# Substitutions in a nanobody against a class D sortase

The target is a class D sortase from Thermoactinomycetaceae: MNRILAYTLIFFGASMILYHAYQWWDQISVAVHDPKLAMAIAKDWDDTEAKPSKTKGEDTDRQPRKGDSVGELIIPRIGAILPIVYGTEEEQLAKGVGQYVGYGTVLPGQTGHAVLAGHRETVFRRAGELKEGDKLYIKAYGWTHTYQIRKTWITDAEDRSVIVAHDKPDISLITCYPFNMVGSAPDRYVIRGDLIDSKKTETLKTTE

The starting nanobody, numbered sequentially rather than by an antibody scheme: EVQLVESGGGLVQAGGSLRLSCVASGIELLSLFKAWYRQPPGNERDWVATIGTKNFKAADSVKGRFTVSRDNAKNTLYLQMNSLEPEDTATYYCWDIAADIWGQGTLVTVSS

Folding the sequences together gives this model.
């Protein structure tokens, strides 16, 4: 009896560990962490000197549907390259960084406020390492947009003022806070940046 | 001329398999993430799968039946389609989201 109970508990514990490891791996599997590739986005990625904010973006008539790919978010400081998916429901957040729909928000690079969300334990697990002056790059619809972080702060989970329309091109990244808490987090960590540059996405020819 | 070219489409019976290829020509692309989309007759394009360096995510309707891979040396993206069903009938497109480059598409017809 005691040996059968012990083997049953060991089997259950091992199965729970494997299940949770699979769940965690599945959730982070879409993110790419490659510092060399992320830093290749620009020669000046590490220049934290404040650059002038743009007052207008590169507006588009693109109208993605929830679940559509929007682009890539590249964060050289933490070596992250993350897919952006339209929508912030769990279906979209399981596929990458979710872009908020509605509330007067816009697509990245457009004139207005783009808002991106991600789970702290997966795609945004290193977001707390980002500081004022760091750059965020978004490749979307043939453009590379550069945002420079101006402010980070903590707010409560119910603060609706974070997801609102703006008149100038800026971006917010939102994730759970504190980063080391398991389960439901009471707060949100917000990273706000201004659009400082937009250019056509470069393509490289194979040498020779 | 910069383009993505899909190939491998055709007519197949239900339960069969096809392998689609997407070859980038003219340039090497910096974008990491590539996607497969499909457009059923008379419908909008739907997302099928997205691949990063090696790992991919697929739509629930094709999960377990379709797999995605890439060969960076050949600048080629693959879609392996198994256990095909008539509802998989569509024109399949590859897309480089960052460069905003679509292929011309390859038609897959699955007969019952």
């Amino acid at each position: 009896m005691n040996r059968i109970l012990a083997y049953t508990l060991i089997f259950f514990g091992a199965s729970m560990i494997l299940y949770h490891a699979y769940q965690w791996w599945d959730q982070i599997s879409v993110a790419v962490h490659d510092p060399k590739l992320a830093m290749a986005i620009a020669k000046d990625w590490d220049d934290t000197e404040a650059k002038p904010s743009k007052t207008k973006g590169e507006d588009t008539d693109r109208q993605p549907r929830k679940g559509d790919s929007v682009g890539e978010l590249i964060i050289p400081r933490i070596g992250a390259i993350l897919p952006i998916v339209y929508g912030t429901e769990e279906e979209q957040l399981a596929k990458g960084v979710g872009q908020y729909v509605g509330y007067g928000t816009v697509l990245p690079g457009q004139t207005g406020h783009a808002v991106l969300a991600g789970h702290r334990e997966t795609v945004f697990r290193r977001a707390g390492e980002l500081k004022e002056g760091d750059k965020l790059y978004i490749k979307a619809y043939g453009w590379t947009h550069t945002y420079q972080i101006r402010k980070t702060w903590i707010t409560d989970a119910e603060d609706r003022s974070v997801i609102v329309a703006h008149d100038k091109p800026d971006i917010s990244l939102i994730t759970c806070y504190p980063f080391n808490m398991v389960g439901s987090a009471p707060d949100r960590y917000v990273i706000r940046g201004d659009l400082i540059d937009s250019k056509k996405t470069e393509t490289l020819k194979t040498t020779e | 001329e910069v383009q993505l070219v899909e190939s491998g489409g055709g007519l197949v019976q239900a339960g069969g398999s096809l392998r689609l290829s997407c070859v980038a020509s003219g340039i090497e692309l910096l974008s990491l993430f590539k996607a497969w989309y499909r457009q059923p007759p008379g419908n909008e394009r739907d997302w099928v799968a997205t691949i990063g360096t090696k790992n991919f995510k697929a739509a629930d309707s094709v999960k377990g039946r379709f797999t995605v891979s890439r060969d960076n040396a050949k600048n080629t993206l693959y879609l392996q389609m198994n256990s095909l069903e008539p509802e998989d009938t569509a024109t399949y497109y590859c897309w480089d989201i960052a460069a905003d480059i679509w292929g011309q598409g390859t038609l897959v017809t699955v007969s019952s």

All structures and binding effects described here are computed, not measured.

## D100N

Is the target predicted to be bound less tightly after D100N in the binder's CDR3?

Yes, less tightly. D100 forms a salt bridge with target R62 and rests against target Y141. Asparagine has a similar shape and keeps the Y141 contact, but it is uncharged, and losing the salt bridge probably explains the drop. The starting design remains the reference, the best design so far, on which each new variant is built.

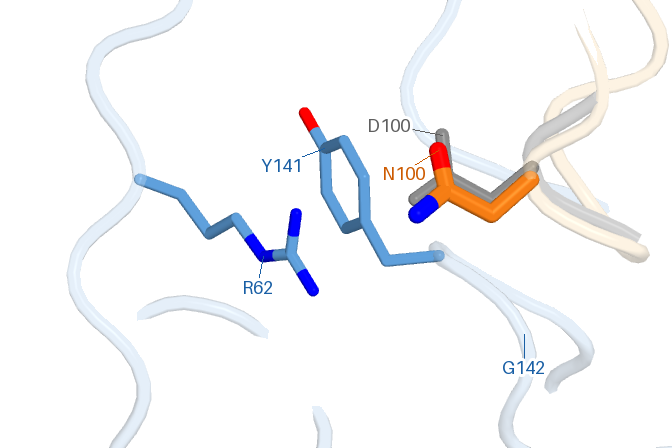
D100N beside target R62, Y141 and G142, with the old side chain in gray, the new one in orange and target residues in blue. Dashes in these pictures mark polar contacts in a single prediction; the text counts only contacts that most of the models share.

## L32V

What does L32V in CDR1 do to the binder's predicted affinity?

It raises it. Like leucine, valine sits against target V32, L37 and I81 and hydrogen-bonds through its backbone to target E72. The unchanged contacts do not explain the gain, though a shorter, less flexible side chain may settle more easily on this hydrophobic patch. L32V is carried forward in the new reference.

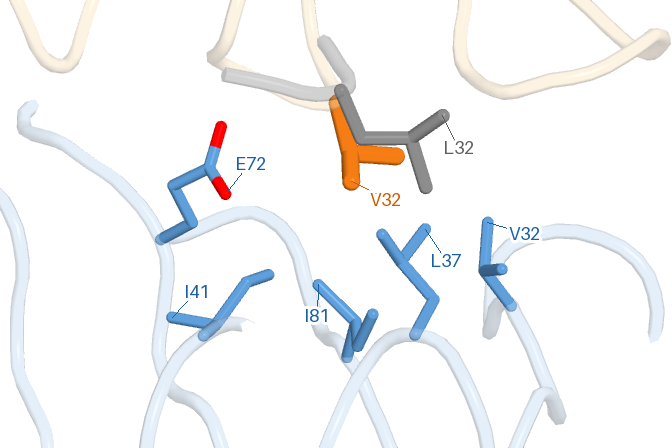
L32V among target V32, L37, I41, E72 and I81.

## F33N

Good or bad for predicted binding: F33N in CDR1?

Very bad. The F33 ring lies against target V32, E72, I81, L82 and P83, while its backbone hydrogen-bonds to E72. With asparagine, the binder cannot be placed reliably on the target. A small polar amide is probably a poor substitute on this largely hydrophobic surface.

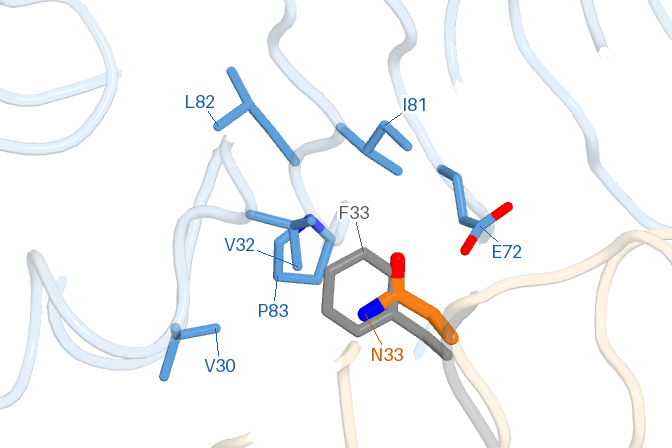
F33N with target V32, E72, I81, L82 and P83.

## A98W

How should the CDR3 variant A98W rank against the reference in predicted binding?

Below it. A98 touches target E72 and K139 and makes a backbone hydrogen bond with target G142. Tryptophan keeps these, reaches target I41 and adds hydrogen bonds to target E72 and T201. However, binder E28 and L30 lose target L204, and binder V32 loses target L37. Accommodating the large ring may cost more than its new contacts repay.

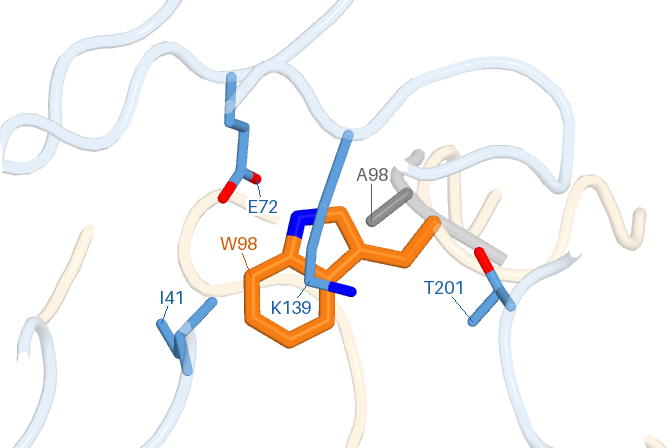
A98W near target I41, E72, K139 and T201.

## L30G

Suppose L30G is introduced into CDR1. What is expected to happen to binding?

Probably little change at all. L30 leans on target L204, whereas glycine only grazes target E72 and K139. The backbone hydrogen bond from binder E28 to L204 also goes, as does the contact between binder V32 and target V32, while binder V2 picks up target T203. The L204 contacts appear dispensable, but with no gain, the reference keeps leucine.

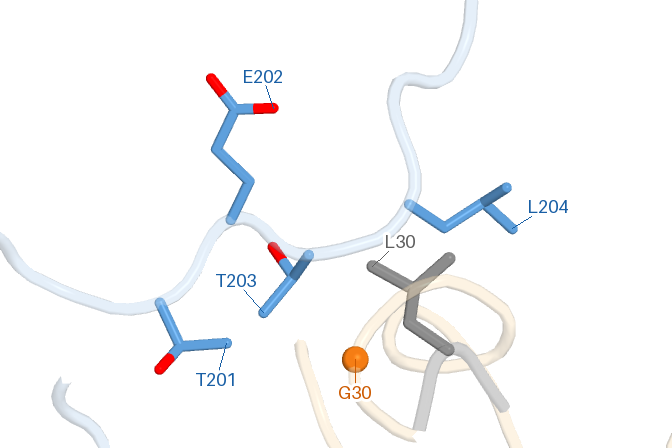
L30G alongside target T201, E202, T203 and L204.

## A99G

Is the CDR3 variant A99G predicted to be a stronger or weaker binder than the reference?

Neither; it is about on par. A99 only brushes target G142 and T203, and glycine still brushes G142. Nearby contacts shift, but the methyl group seems to contribute little. The substitution is not kept.

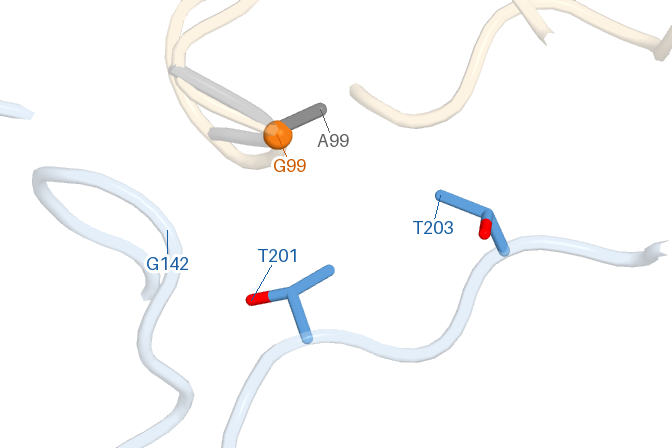
A99G near target G142, T201 and T203.

## A98Y

Is the target expected to be held less tightly after A98Y in CDR3?

Yes, much less tightly. Tyrosine retains the contacts with target K139 and G142 and trades target E72 for packing and a hydrogen bond at target T201. Elsewhere, binder N55 and I97 gain contacts, but binder E28, V32 and W95 lose theirs with target L204, V32 and Y141, respectively. As with tryptophan, fitting a ring here may unsettle the wider interface.

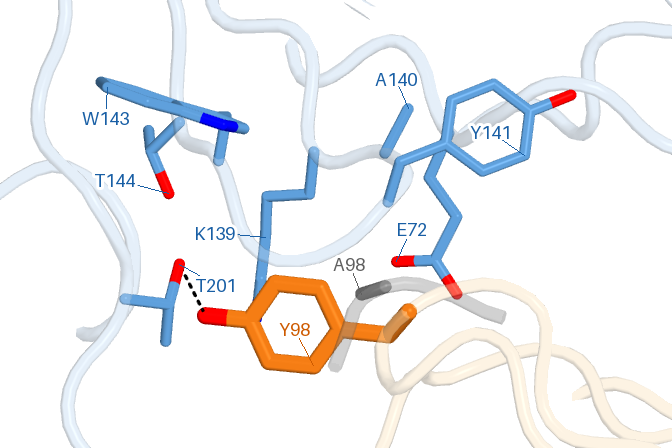
A98Y with target E72, K139, Y141, W143 and T201.

## A58M

What does A58M in CDR2 do to the computed affinity?

It lowers it sharply. A58 has only a glancing contact with target K95, and methionine finds no consistent partner on the target. Binder E28 loses its hydrogen bond to target L204, but that also happens harmlessly with L30G and A99G, so the contacts do not explain the drop. The longer side chain might disturb the nanobody's own structure.

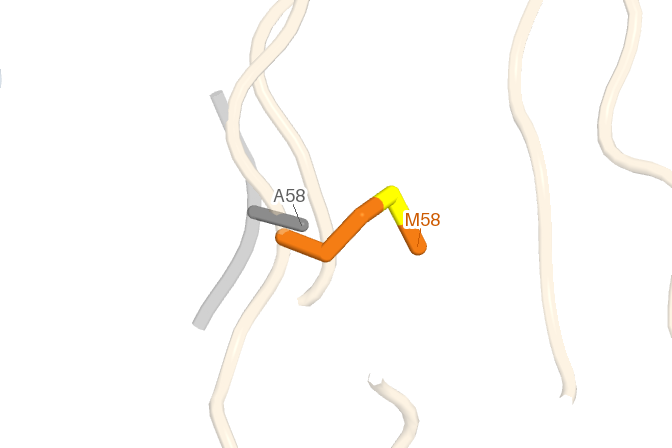
A58M, with no target residue close enough to be drawn.

## F33L

Good or bad for modelled binding: F33L in CDR1?

Bad, by a wide margin. The reference spreads its phenylalanine over the target patch around I81, L82 and P83, but the leucine variant has no dependable binding arrangement. Since leucine is also hydrophobic, the site seems to need the size or flat face of the ring as well.

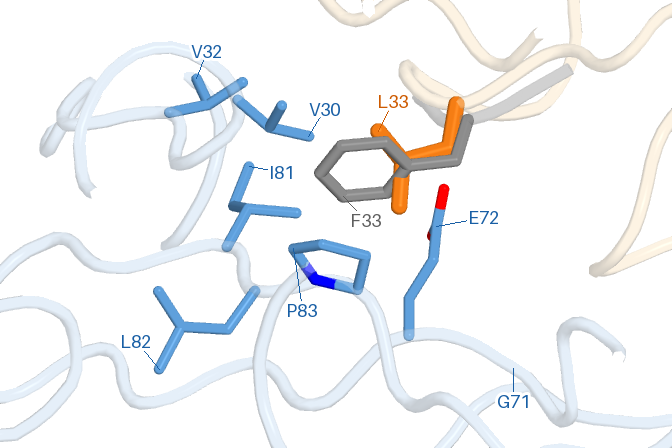
F33L among target V32, G71, E72, I81, L82 and P83.

## D100N with L32V in place

How should D100N rank in predicted binding now that the reference carries L32V?

Below the reference. Asparagine again stays against target Y141 and gives up the salt bridge to target R62. The accompanying changes differ this time, with binder N55 gaining target S29 and binder L30 losing target L204. The missing charge is common to both backgrounds, which makes it the likelier cause.

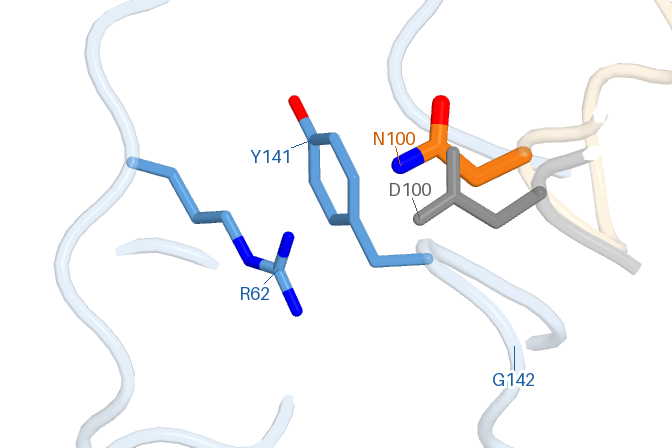
D100N next to target R62, Y141 and G142.

## F33R

Suppose F33R is introduced into CDR1. What happens to predicted binding?

It probably weakens a great deal, and no trustworthy model of the complex emerges. Arginine could in principle pair with target E72, but most of what F33 touches is nonpolar. A flexible, charged side chain would probably be costly to bury against target V32, I81 and P83.

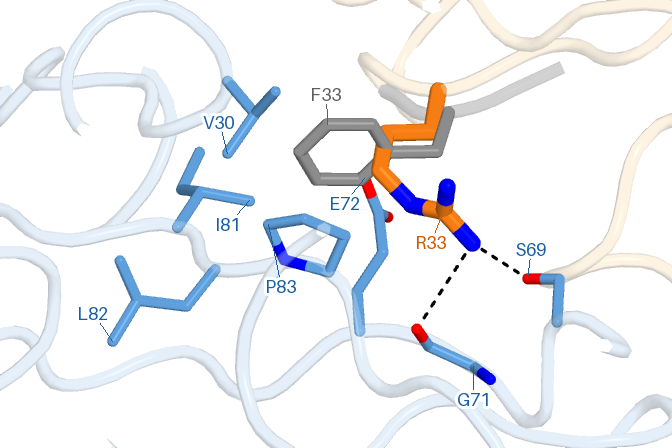
F33R near target V30, S69, E72, I81, L82 and P83.

## A58S

Is the CDR2 variant A58S a stronger or weaker binder than the reference, as modelled?

Neither; the two are about level. Serine skims target K95 just as alanine does, and no other contact changes. Set beside A58M, this suggests that smallness matters more here than polarity. The reference keeps alanine.

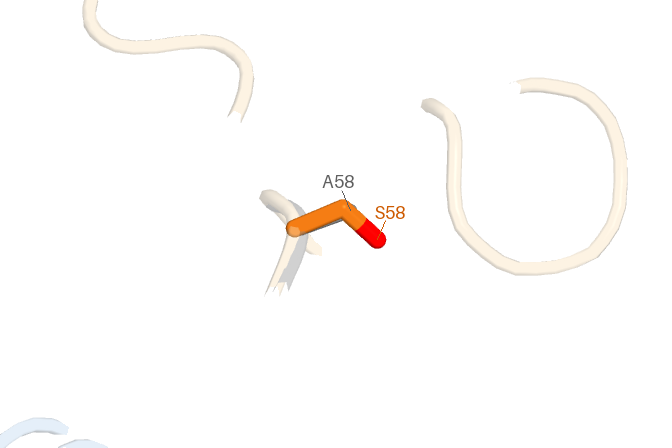
A58S, with no target residue near enough to show.

## N55G

Will the target be bound less tightly after N55G in CDR2, according to the prediction?

Yes, less tightly. Both asparagine and glycine make only marginal contact with target S29, and the shifts elsewhere largely resemble those of the neutral A99G, so the contacts offer no clear reason. Glycine may make this loop too flexible.

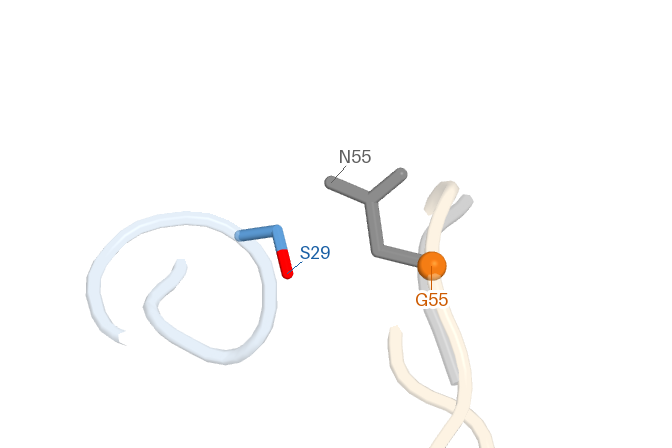
N55G beside target S29.

## F33S

What does F33S in CDR1 do to the binder's expected affinity?

It lowers it greatly, leaving the binder's position on the target uncertain. Serine is small and polar, so it presumably cannot cover the surface that phenylalanine spans from target V32 to P83. Polar, charged and aliphatic replacements all fare far worse than the ring.

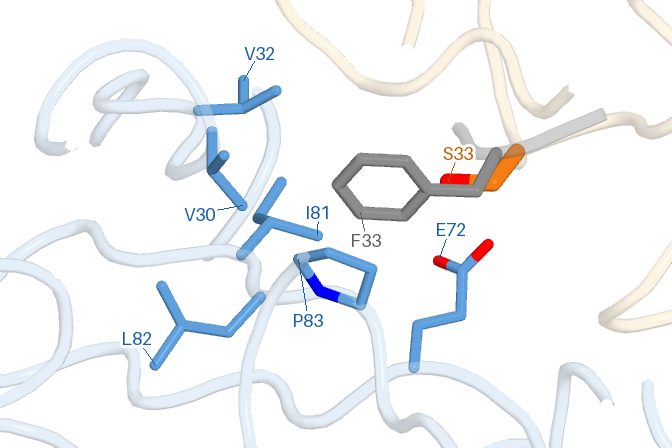
F33S laid onto the earlier design's pose, with target V32, E72, I81, L82 and P83.

## I97V

Good or bad for computed binding: I97V in CDR3?

Good. I97 rests on target S69 and G71. Valine keeps both, adds target V70 and forms a backbone hydrogen bond with target Y141. Elsewhere, binder V2 gains target T203 and binder W95 loses target S69. Being one carbon shorter may let the loop sit closer, though the V70 and Y141 contacts also appear with A98Y and so guarantee nothing alone. I97V joins L32V in the reference.

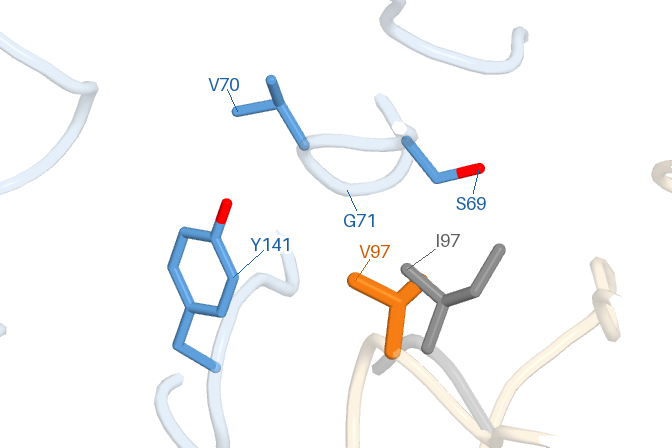
I97V against target S69, V70, G71 and Y141.

## A98V

How should the CDR3 variant A98V rank against this updated reference in modelled binding?

Below it. Valine preserves alanine's contact with target K139 and its backbone hydrogen bond with target G142, and it adds target E72. Although binder W95 regains target S69, binder Y37 loses its hydrogen bond to that residue, and binder V2 and K57 come away from target T203 and K95, respectively. The added bulk may nudge the binder out of its preferred position.

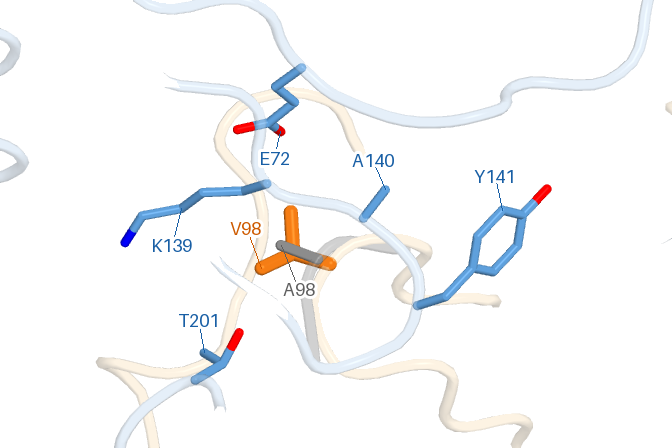
A98V with target E72, K139, A140, Y141 and T201.

## S31K

Suppose S31K is introduced into CDR1. What would be expected of its binding?

It would probably weaken markedly. S31 makes only faint contact with target E72. Lysine might seem a natural partner for that acid, but in the model it lies close to the positively charged target K139. Repulsion between the lysines is a plausible cause.

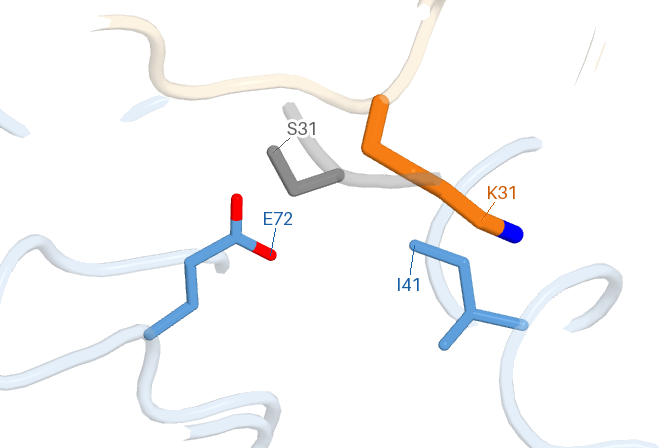
S31K near target I41 and E72.

## A98L

Is the CDR3 variant A98L predicted to bind more strongly or more weakly than the reference?

Far more weakly. Alanine fits against target K139 with its backbone bonded to target G142, whereas leucine yields no convincing complex. Every larger residue tried here does worse, which suggests limited room. The penalty does not simply follow size, however, since leucine and tyrosine cost more than tryptophan.

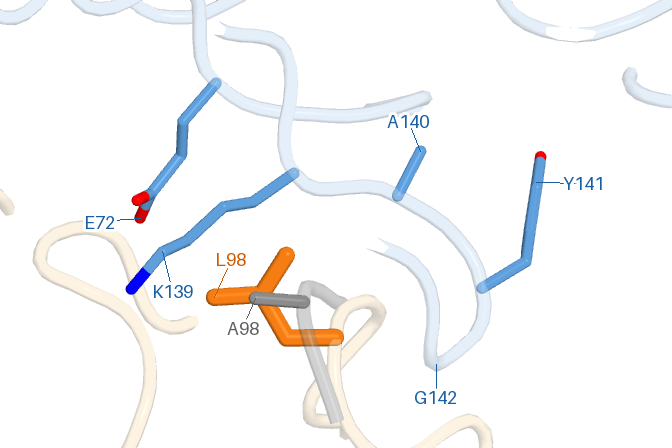
A98L beside target E72, K139, A140, Y141 and G142.

## L32V with I97V

The best design overall carries L32V and I97V. It is predicted to bind better than the starting nanobody, with moderate confidence in the modelled interface.

Its sequence is: EVQLVESGGGLVQAGGSLRLSCVASGIELLSVFKAWYRQPPGNERDWVATIGTKNFKAADSVKGRFTVSRDNAKNTLYLQMNSLEPEDTATYYCWDVAADIWGQGTLVTVSS

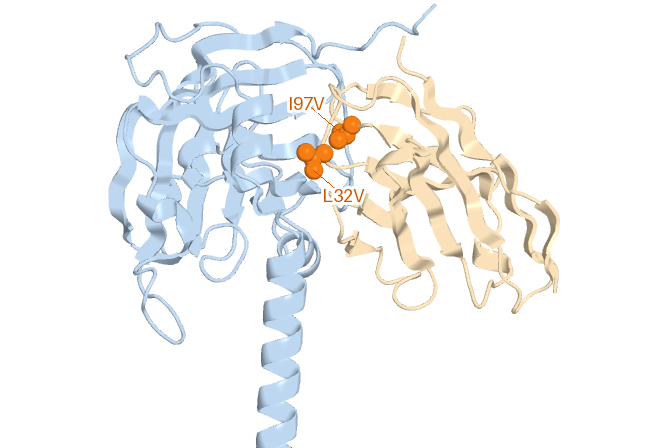
The whole final complex, with the target in pale blue, the binder in pale orange and the L32V and I97V side chains as orange spheres.

## What does this target want from a binder?

The predictions favor phenylalanine at binder position 33, covering the target patch of V32, I81, L82 and P83, and a negative charge at position 100, where aspartate pairs with target R62. They also favor compact hydrophobic side chains: valine over leucine at 32, facing target L37 and I81, and valine over isoleucine at 97, along target S69 to G71. Alanine is preferred at 98, where the CDR3 backbone runs beside target Y141 and G142 and hydrogen-bonds to them.

The modelled interface also includes salt bridges from binder E44 and D46 to target R65 and from binder K57 to target D26. Binder Y37, W47 and W95 meet target S69, K95 and Y141, respectively. No variant tests these positions, so their importance is uncertain.

The predictions argue against replacing the binder's F33, neutralizing D100, enlarging A98, or placing lysine at 31, glycine at 55 or methionine at 58. Glycine at 30 or 99 and serine at 58 are tolerated but bring no gain. Overall, they favor keeping the aromatic ring and the charge pair while slightly trimming the hydrophobic side chains nearby.